The target is a lipid/polyisoprenoid-binding YceI-like domain-containing protein from Flavobacterium, possibly just one domain of it. The site is mostly a face of β-strands, with nonpolar side chains lying among charged ones, and the binder is a helical minibinder of 93 residues. All the structures and outcomes here are computed, and none comes from an assay.

Target sequence: MKILFYSLILFSSLHSLAQEKSIAKNGIVTFEASVATFEEIKATSSSAVCVLNSKTGDIASIINIKTFKFKNSLMQEHFNENYMESDKFPKAIFKGKIENYNTYNFDNQTKVQINGTFEIHGKSKNMLVPAILKKEENNYILSANFILKPEEFNIDIPSVVGYKIAKSIEVSTTFKLVAQ

Starting binder: SDSDDRRRRFRRVAELLLDAADSTPDERIAAQYRRAAELLAAVIRAMREGDEAGARERIQEALGAFLEVLYDSDDQDVIVELLVVYLDLKGMQ

Predicted structure:
Amino acid sequence: MKILFYSLILFSSLHSLAQEKSIAKNGIVTFEASVATFEEIKATSSSAVCVLNSKTGDIASIINIKTFKFKNSLMQEHFNENYMESDKFPKAIFKGKIENYNTYNFDNQTKVQINGTFEIHGKSKNMLVPAILKKEENNYILSANFILKPEEFNIDIPSVVGYKIAKSIEVSTTFKLVAQ
Amino acid sequence: SDSDDRRRRFRRVAELLLDAADSTPDERIAAQYRRAAELLAAVIRAMREGDEAGARERIQEALGAFLEVLYDSDDQDVIVELLVVYLDLKGMQ
């Protein structure tokens, strides 16, 4: 009886250590820059990486700018070459912490605030990102929506096309974070 | 212990970086991988020796090198594992 009890305690401790990090390798990020009276400007990447420390709420995410896909290949080329300069600035990186992380159990969809630094196009900004986090078995499902303004990141949009492109970009993210 | 597990993870990531350096034809990125691996090994040594000031200084150097790799690498395994180590080191500051 006591030997079985000690074995259960040790096994439980090993499980806790094994689930400290949760990782998404195929996060979905979509941005929308459409102006209703003009053609759709929308792109999606399905290869964003996100890492969550499930004990502390520390979180980081990285996406390769060249993985964004547009319907229009010329628009995709201009996005990479003219606007984002993705050869020079290949990544967007977020590093932050989920506020009050240890006050939740995440058994239901939980609204959280993620406080961090977002870098894109070589410029960094502090951001407070509202998100929804839910634990499902050994995984976490994270979704976040936020607004980016290209001008805050020195992303130059020529005036001749600027009226066709939204000044505030809506970004939607979804990650399935798998326990390690 | 958690400290031993962390150092073992750091060793595995240093080995991954060196393997990636040997596998890539891009000499610039290979040099970035090797430098990151060397700095990670230095952090491991400082931690093992109990040199807290040395470890903190080496962590700052390593974090800079890791960001360079994260920006330039297209190897997903490197990116994922290095991002995990990056978070661990940031939490130790």

At the start, the binder's fourth helix lays V80, L83, V84 and L87 across a patch that includes the target's I23, V49, V51 and A60. The end of the third helix and the following loop make backbone hydrogen bonds to target K91. Each mutant is made from the best design so far, the incumbent, and compared with it.

The first mutant, D88->K in the fourth helix, ranks lower than the start. The aspartate forms a salt bridge with target K21, whereas the lysine pairs with neighbouring E20. One ion pair replaces another, but apparently not on equal terms, perhaps because K21 now has a positive charge nearby instead of a partner.

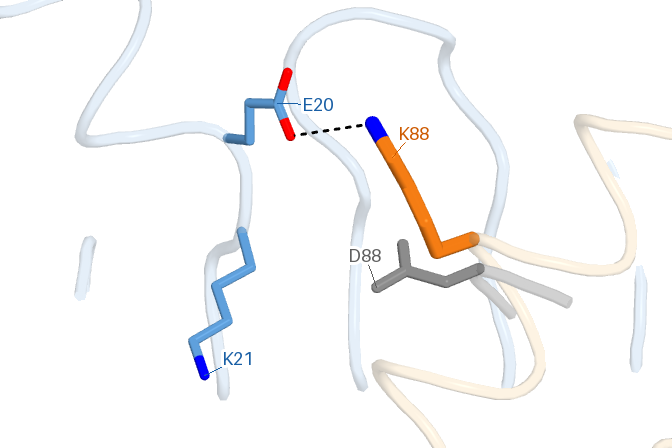
D88->K beside target E20 and K21, with the old side chain gray, the new one orange and the target's residues blue. Here and below, any dashes link polar atoms that lie close in one sampled model; only those that persist from model to model count as bonds in the text.

D5->N, in the first helix, leaves the ranking about where it was. The aspartate only grazes target L17, while the asparagine rests against S16 and hydrogen-bonds to its backbone. This peripheral bond seems to be worth little, and the start remains the incumbent.

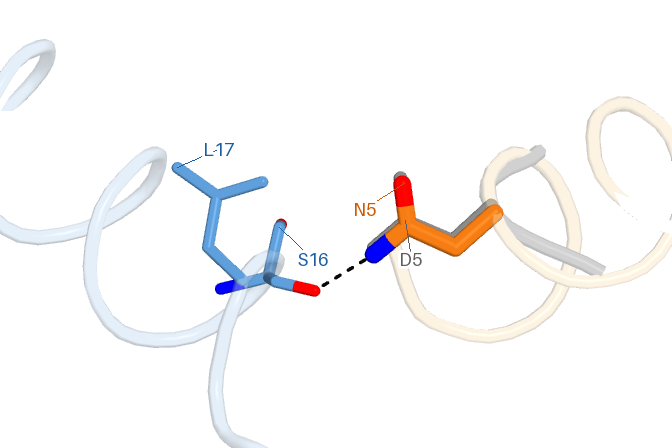
D5->N with target S16 and L17.

G91->E, near the end of the fourth helix, is predicted to improve binding. The glycine has no steady contact with the target, but the glutamate hydrogen-bonds to N53 and lies against T56. Reaching these polar residues plausibly outweighs both the nearby negative charge of target E20 and the loss of binder L87's contact with A60. Glutamate also generally suits a helix better than glycine does. This mutant becomes the incumbent.

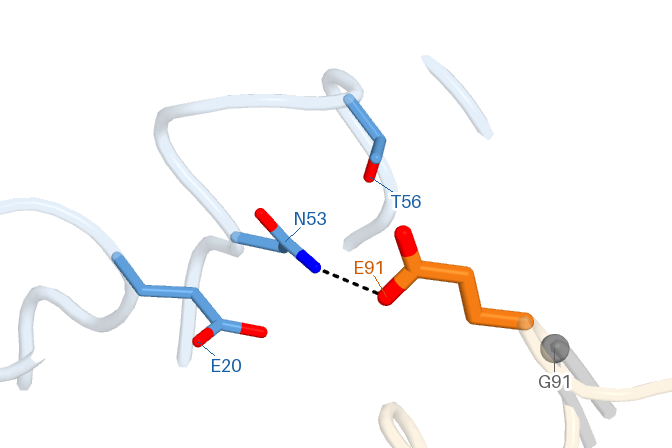
G91->E with target E20, N53 and T56.

With I79->L in the fourth helix, the design is less likely to bind, by the model. The leucine packs against target I62 and K91, which the isoleucine only brushes. Other contacts appear too: binder L67 with target K95, D74 in a salt bridge with K91, and Q76 with the backbone of S47. However, binder L70 loses its backbone hydrogen bond to K91. The altered branching may shift how the helices sit, though the contacts do not settle the cause.

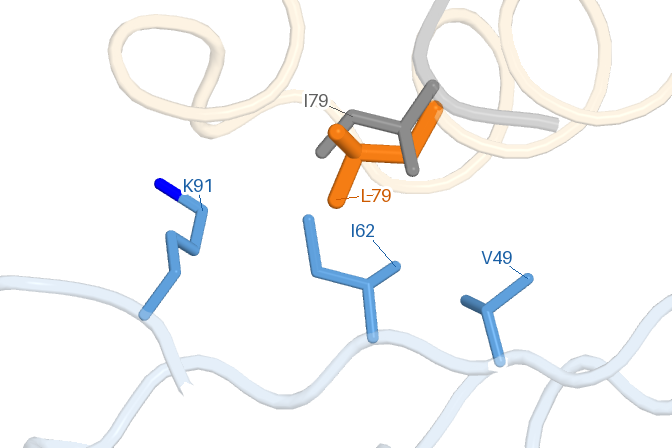
I79->L with target V49, I62 and K91.

D88->E ranks lower than the incumbent. The charge is the same, yet the longer side chain gives up the salt bridge and hardly reaches target K21. Meanwhile binder Y71 trades target F89 for I93, and binder R9 is no longer close to K21. Since both lysine and glutamate at position 88 lose the bridge, I infer that it needs the aspartate's length as well as its charge.

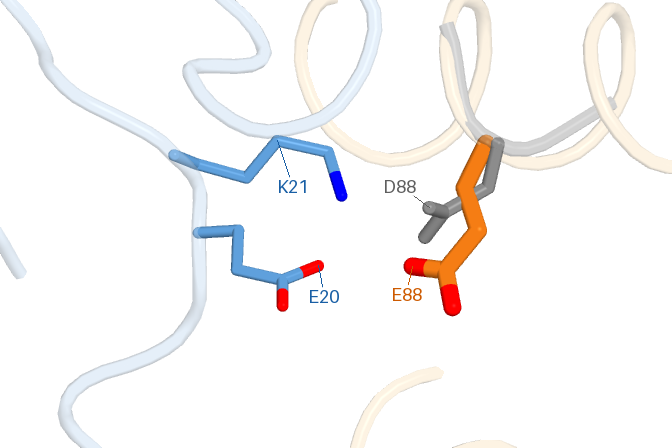
D88->E with target E20 and K21.

S73->T, in the loop between the third and fourth helices, makes no appreciable difference to predicted binding. Both residues make a backbone hydrogen bond to target K91, which an extra methyl group need not disturb. Binder I79 picks up a contact with target V49, to no evident benefit.

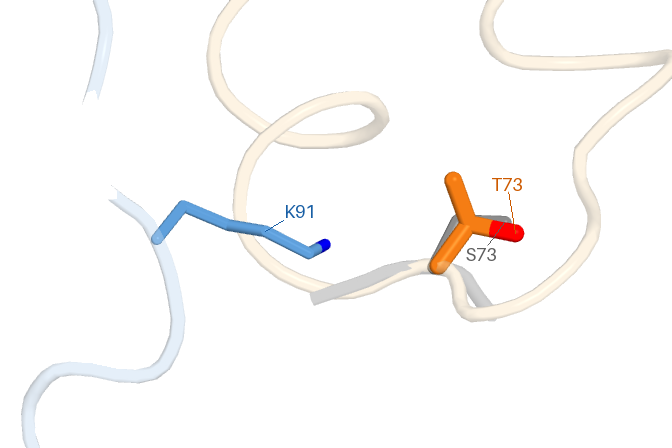
S73->T with target K91.

V84->F, in the middle of the fourth helix, ranks level with the incumbent. The ring keeps the valine's contacts with target K21, I23 and V51 and adds L52. Binder D77 and E81 gain salt bridges to K25 and K21, and L87 regains A60, but Y71 loses its backbone bond to K91 and V80 leaves K25. There is apparently room for a larger hydrophobic group, with the gains and losses perhaps cancelling.

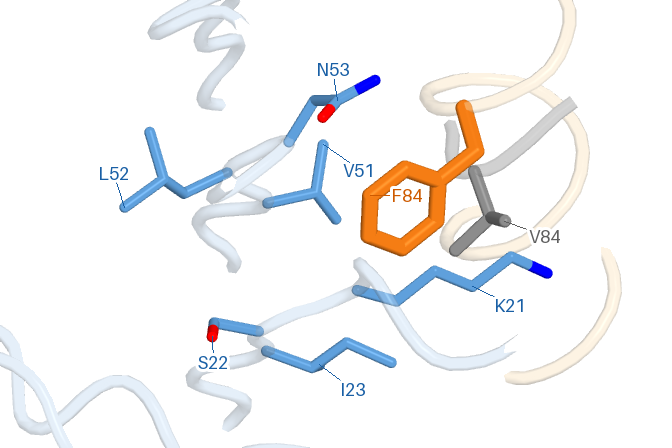
V84->F with target K21, I23, V51 and L52.

The model finds Y71->F, at the end of the third helix, about as likely to bind as the incumbent. The tyrosine lies against target F89, P90 and K91, while the phenylalanine keeps only the backbone hydrogen bond to K91. Binder E91 also slips off target T56. Neither the hydroxyl nor the ring's packing seems to contribute much.

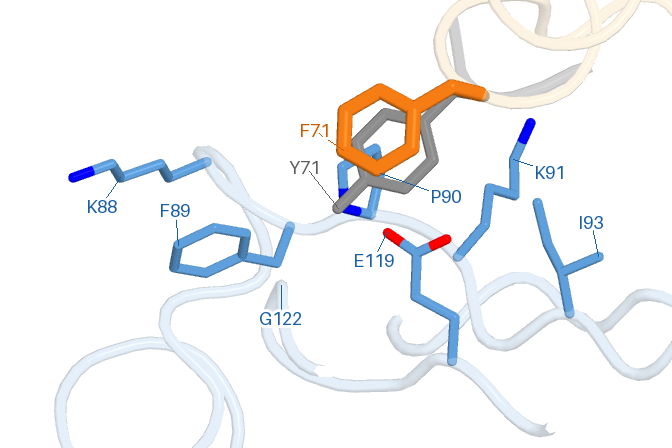
Y71->F with target F89, P90, K91 and E119.

S73->A is likewise neutral in the ranking. The backbone bond to target K91 survives without the hydroxyl, so serine, threonine and alanine all appear to serve. Elsewhere, binder L67 reaches target K95 and Q76 bonds to the S47 backbone, while L70 loses its bond to K91, V80 leaves V49 and V84 leaves I23. That L70 bond is also lost with I79->L, so its loss alone probably does not explain that mutant's lower rank.

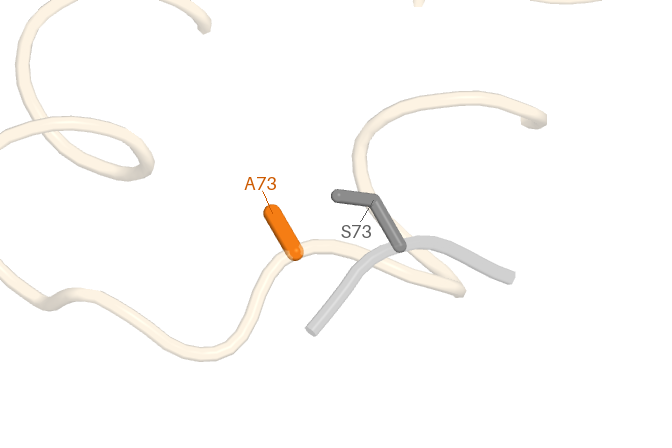
S73->A, with the old binder laid onto the new pose and no target residue close enough to draw.

E38->S, in the second helix, leaves predicted binding essentially unchanged. Neither side chain makes steady contact with the target, so removing the charge has no obvious way to affect the interface.

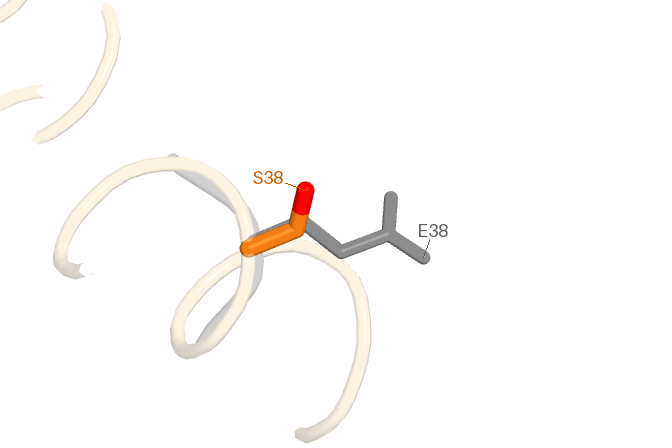
E38->S, with no target residue close enough to draw.

For D72->Y, at the end of the third helix, the rank again stays about the same. The aspartate just skims target K91, and the tyrosine finds no steady partner. An aromatic ring presumably offers little without a surface to lie on.

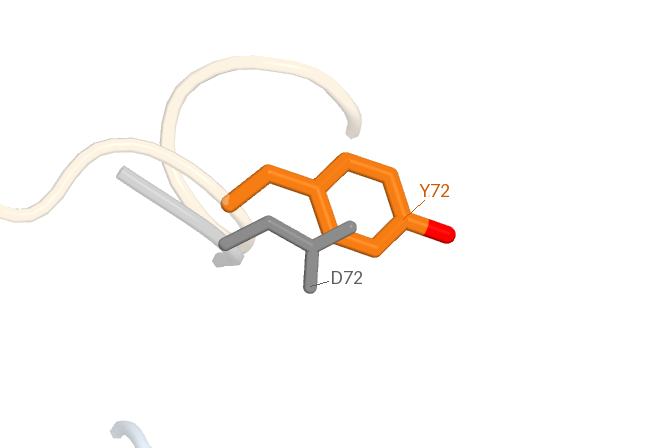
D72->Y, with no target residue close enough to draw.

Q76->F, at the start of the fourth helix, is predicted to impair binding severely. The glutamine hydrogen-bonds to the backbone of target K25, which a phenylalanine side chain cannot do. The model cannot place this mutant on the target with confidence, so there are no new contacts to interpret. A rigid, nonpolar ring may be hard to fit against this polar backbone, but that is conjecture.

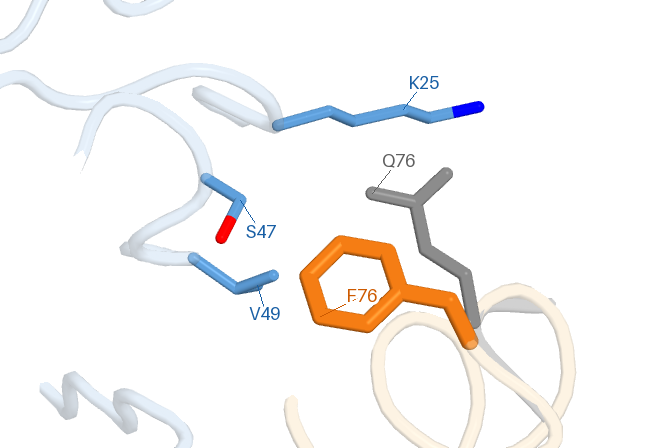
Q76->F laid onto the earlier design's pose, with target K25, S47 and V49.

Y71->R ranks higher than the incumbent. The tyrosine's packing on target F89, P90 and K91 and its backbone bond to K91 give way to a salt bridge with E119. As phenylalanine makes no difference here, the likely gain is the long, positive side chain meeting that carboxylate. Binder L67 also settles against target K95. Q76 loses its bond to the K25 backbone, which suggests that Q76->F suffers from more than a missing hydrogen bond. This mutant is the new incumbent, carrying both G91->E and Y71->R.

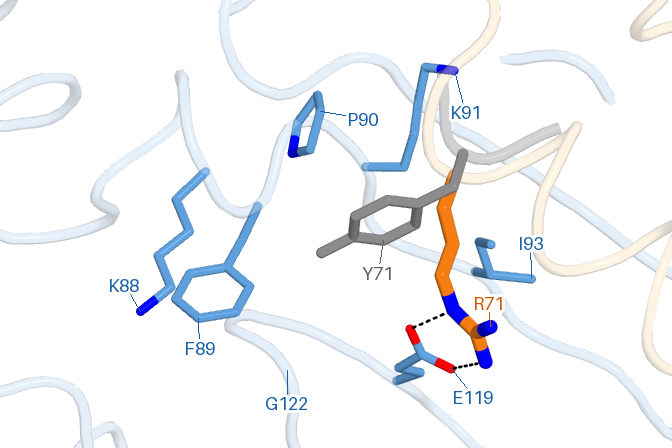
Y71->R with target F89, P90, K91 and E119.

K90->R, in the fourth helix, neither raises nor lowers the rank appreciably. The lysine has no steady contact, and the arginine comes just within reach of target D58, I59, K95 and G96. It forms no salt bridge with D58, and such glancing contacts seem to add little.

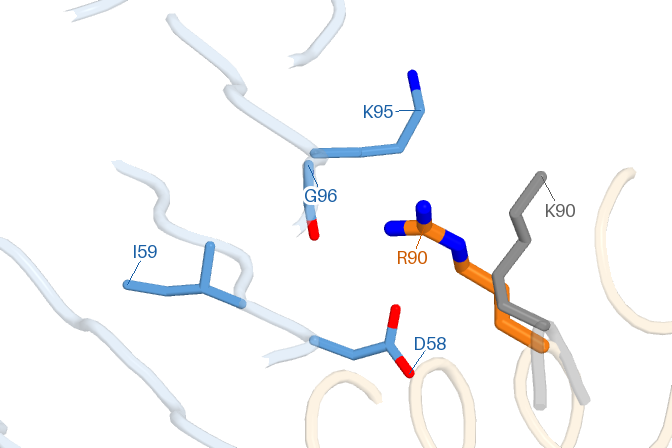
K90->R with target D58, I59, K95 and G96.

With D2->R, at the start of the first helix, the design is about as likely to bind as before, by the model. The aspartate is at the fringe of target K55. The arginine forms a salt bridge with E20, and binder D88 is no longer close to that glutamate, but the arginine also lies against the like-charged K55. Attraction and repulsion may offset each other.

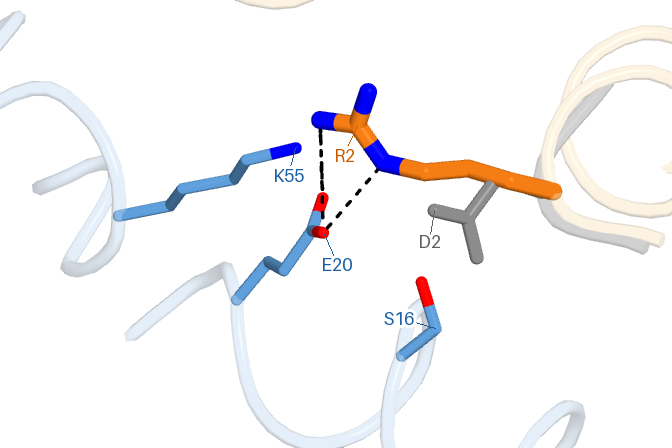
D2->R with target S16, E20 and K55.

D4->E, also in the first helix, ranks alongside the incumbent. The replacement preserves the charge, and neither residue has a steady contact with the target.

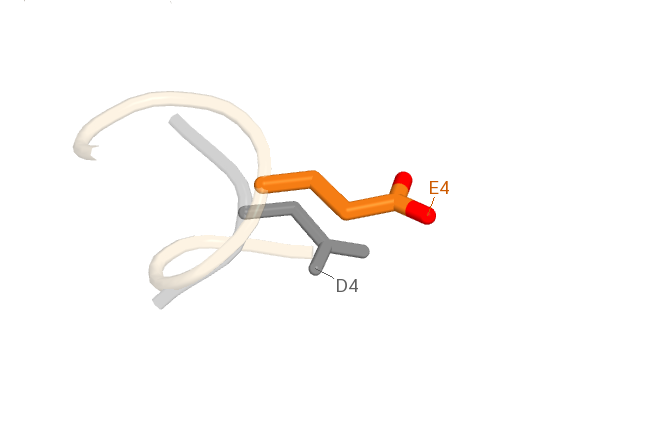
D4->E, with no target residue close enough to draw.

D5->A has no clear effect on predicted binding. The alanine, like the aspartate, only brushes target L17. With asparagine also neutral, position 5 seems indifferent to charge and hydrogen bonding.

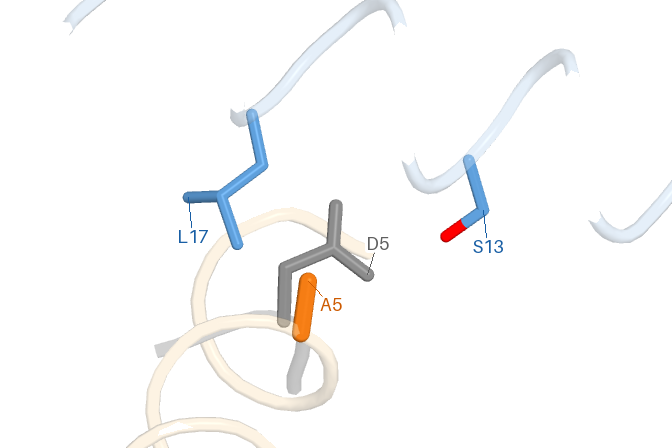
D5->A with target S13 and L17.

The best design overall therefore carries just G91->E and Y71->R. It ranks higher than the start, and its interface is predicted with confidence. In this complex, binder E91 also forms a salt bridge with target K55.

Final binder: SDSDDRRRRFRRVAELLLDAADSTPDERIAAQYRRAAELLAAVIRAMREGDEAGARERIQEALGAFLEVLRDSDDQDVIVELLVVYLDLKEMQ

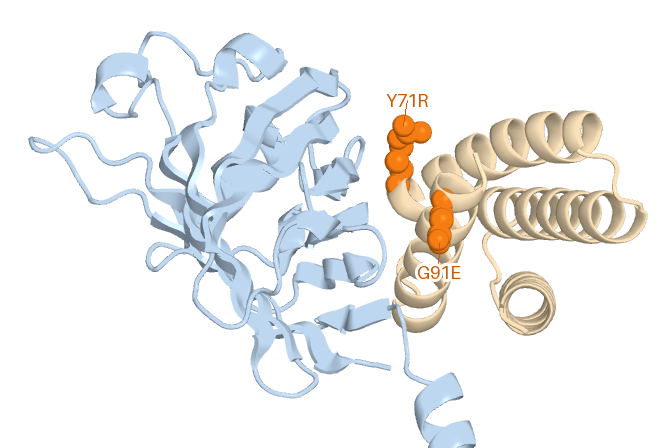
The whole final complex, with the target pale blue, the binder pale orange and the side chains that differ from the start as orange spheres.

For this target, the predictions favor a hydrophobic helical face bordered by well-placed charges. Binder L70, I79, V80, L83, V84 and L87 cover the target's I23, V49, V51, L52, I59 and I62, while L67 and Y86 lie against K95. Most of these binder positions are not varied, so their importance is read from the structure. At the edges, the predictions favor arginine at 71 for target E119, aspartate at 88 for K21, and glutamate at 91 for N53, K55 and T56. Position 73 bonds to target K91 through its backbone and accepts each small side chain tried.

The predictions argue most strongly against phenylalanine in place of the polar glutamine at 76, and also against leucine at 79 and lysine or glutamate at 88. Extra bulk at 84 is tolerated without gain, as are the replacements at 2, 4, 5, 38, 72 and 90, which lie at the margin of the interface or outside it.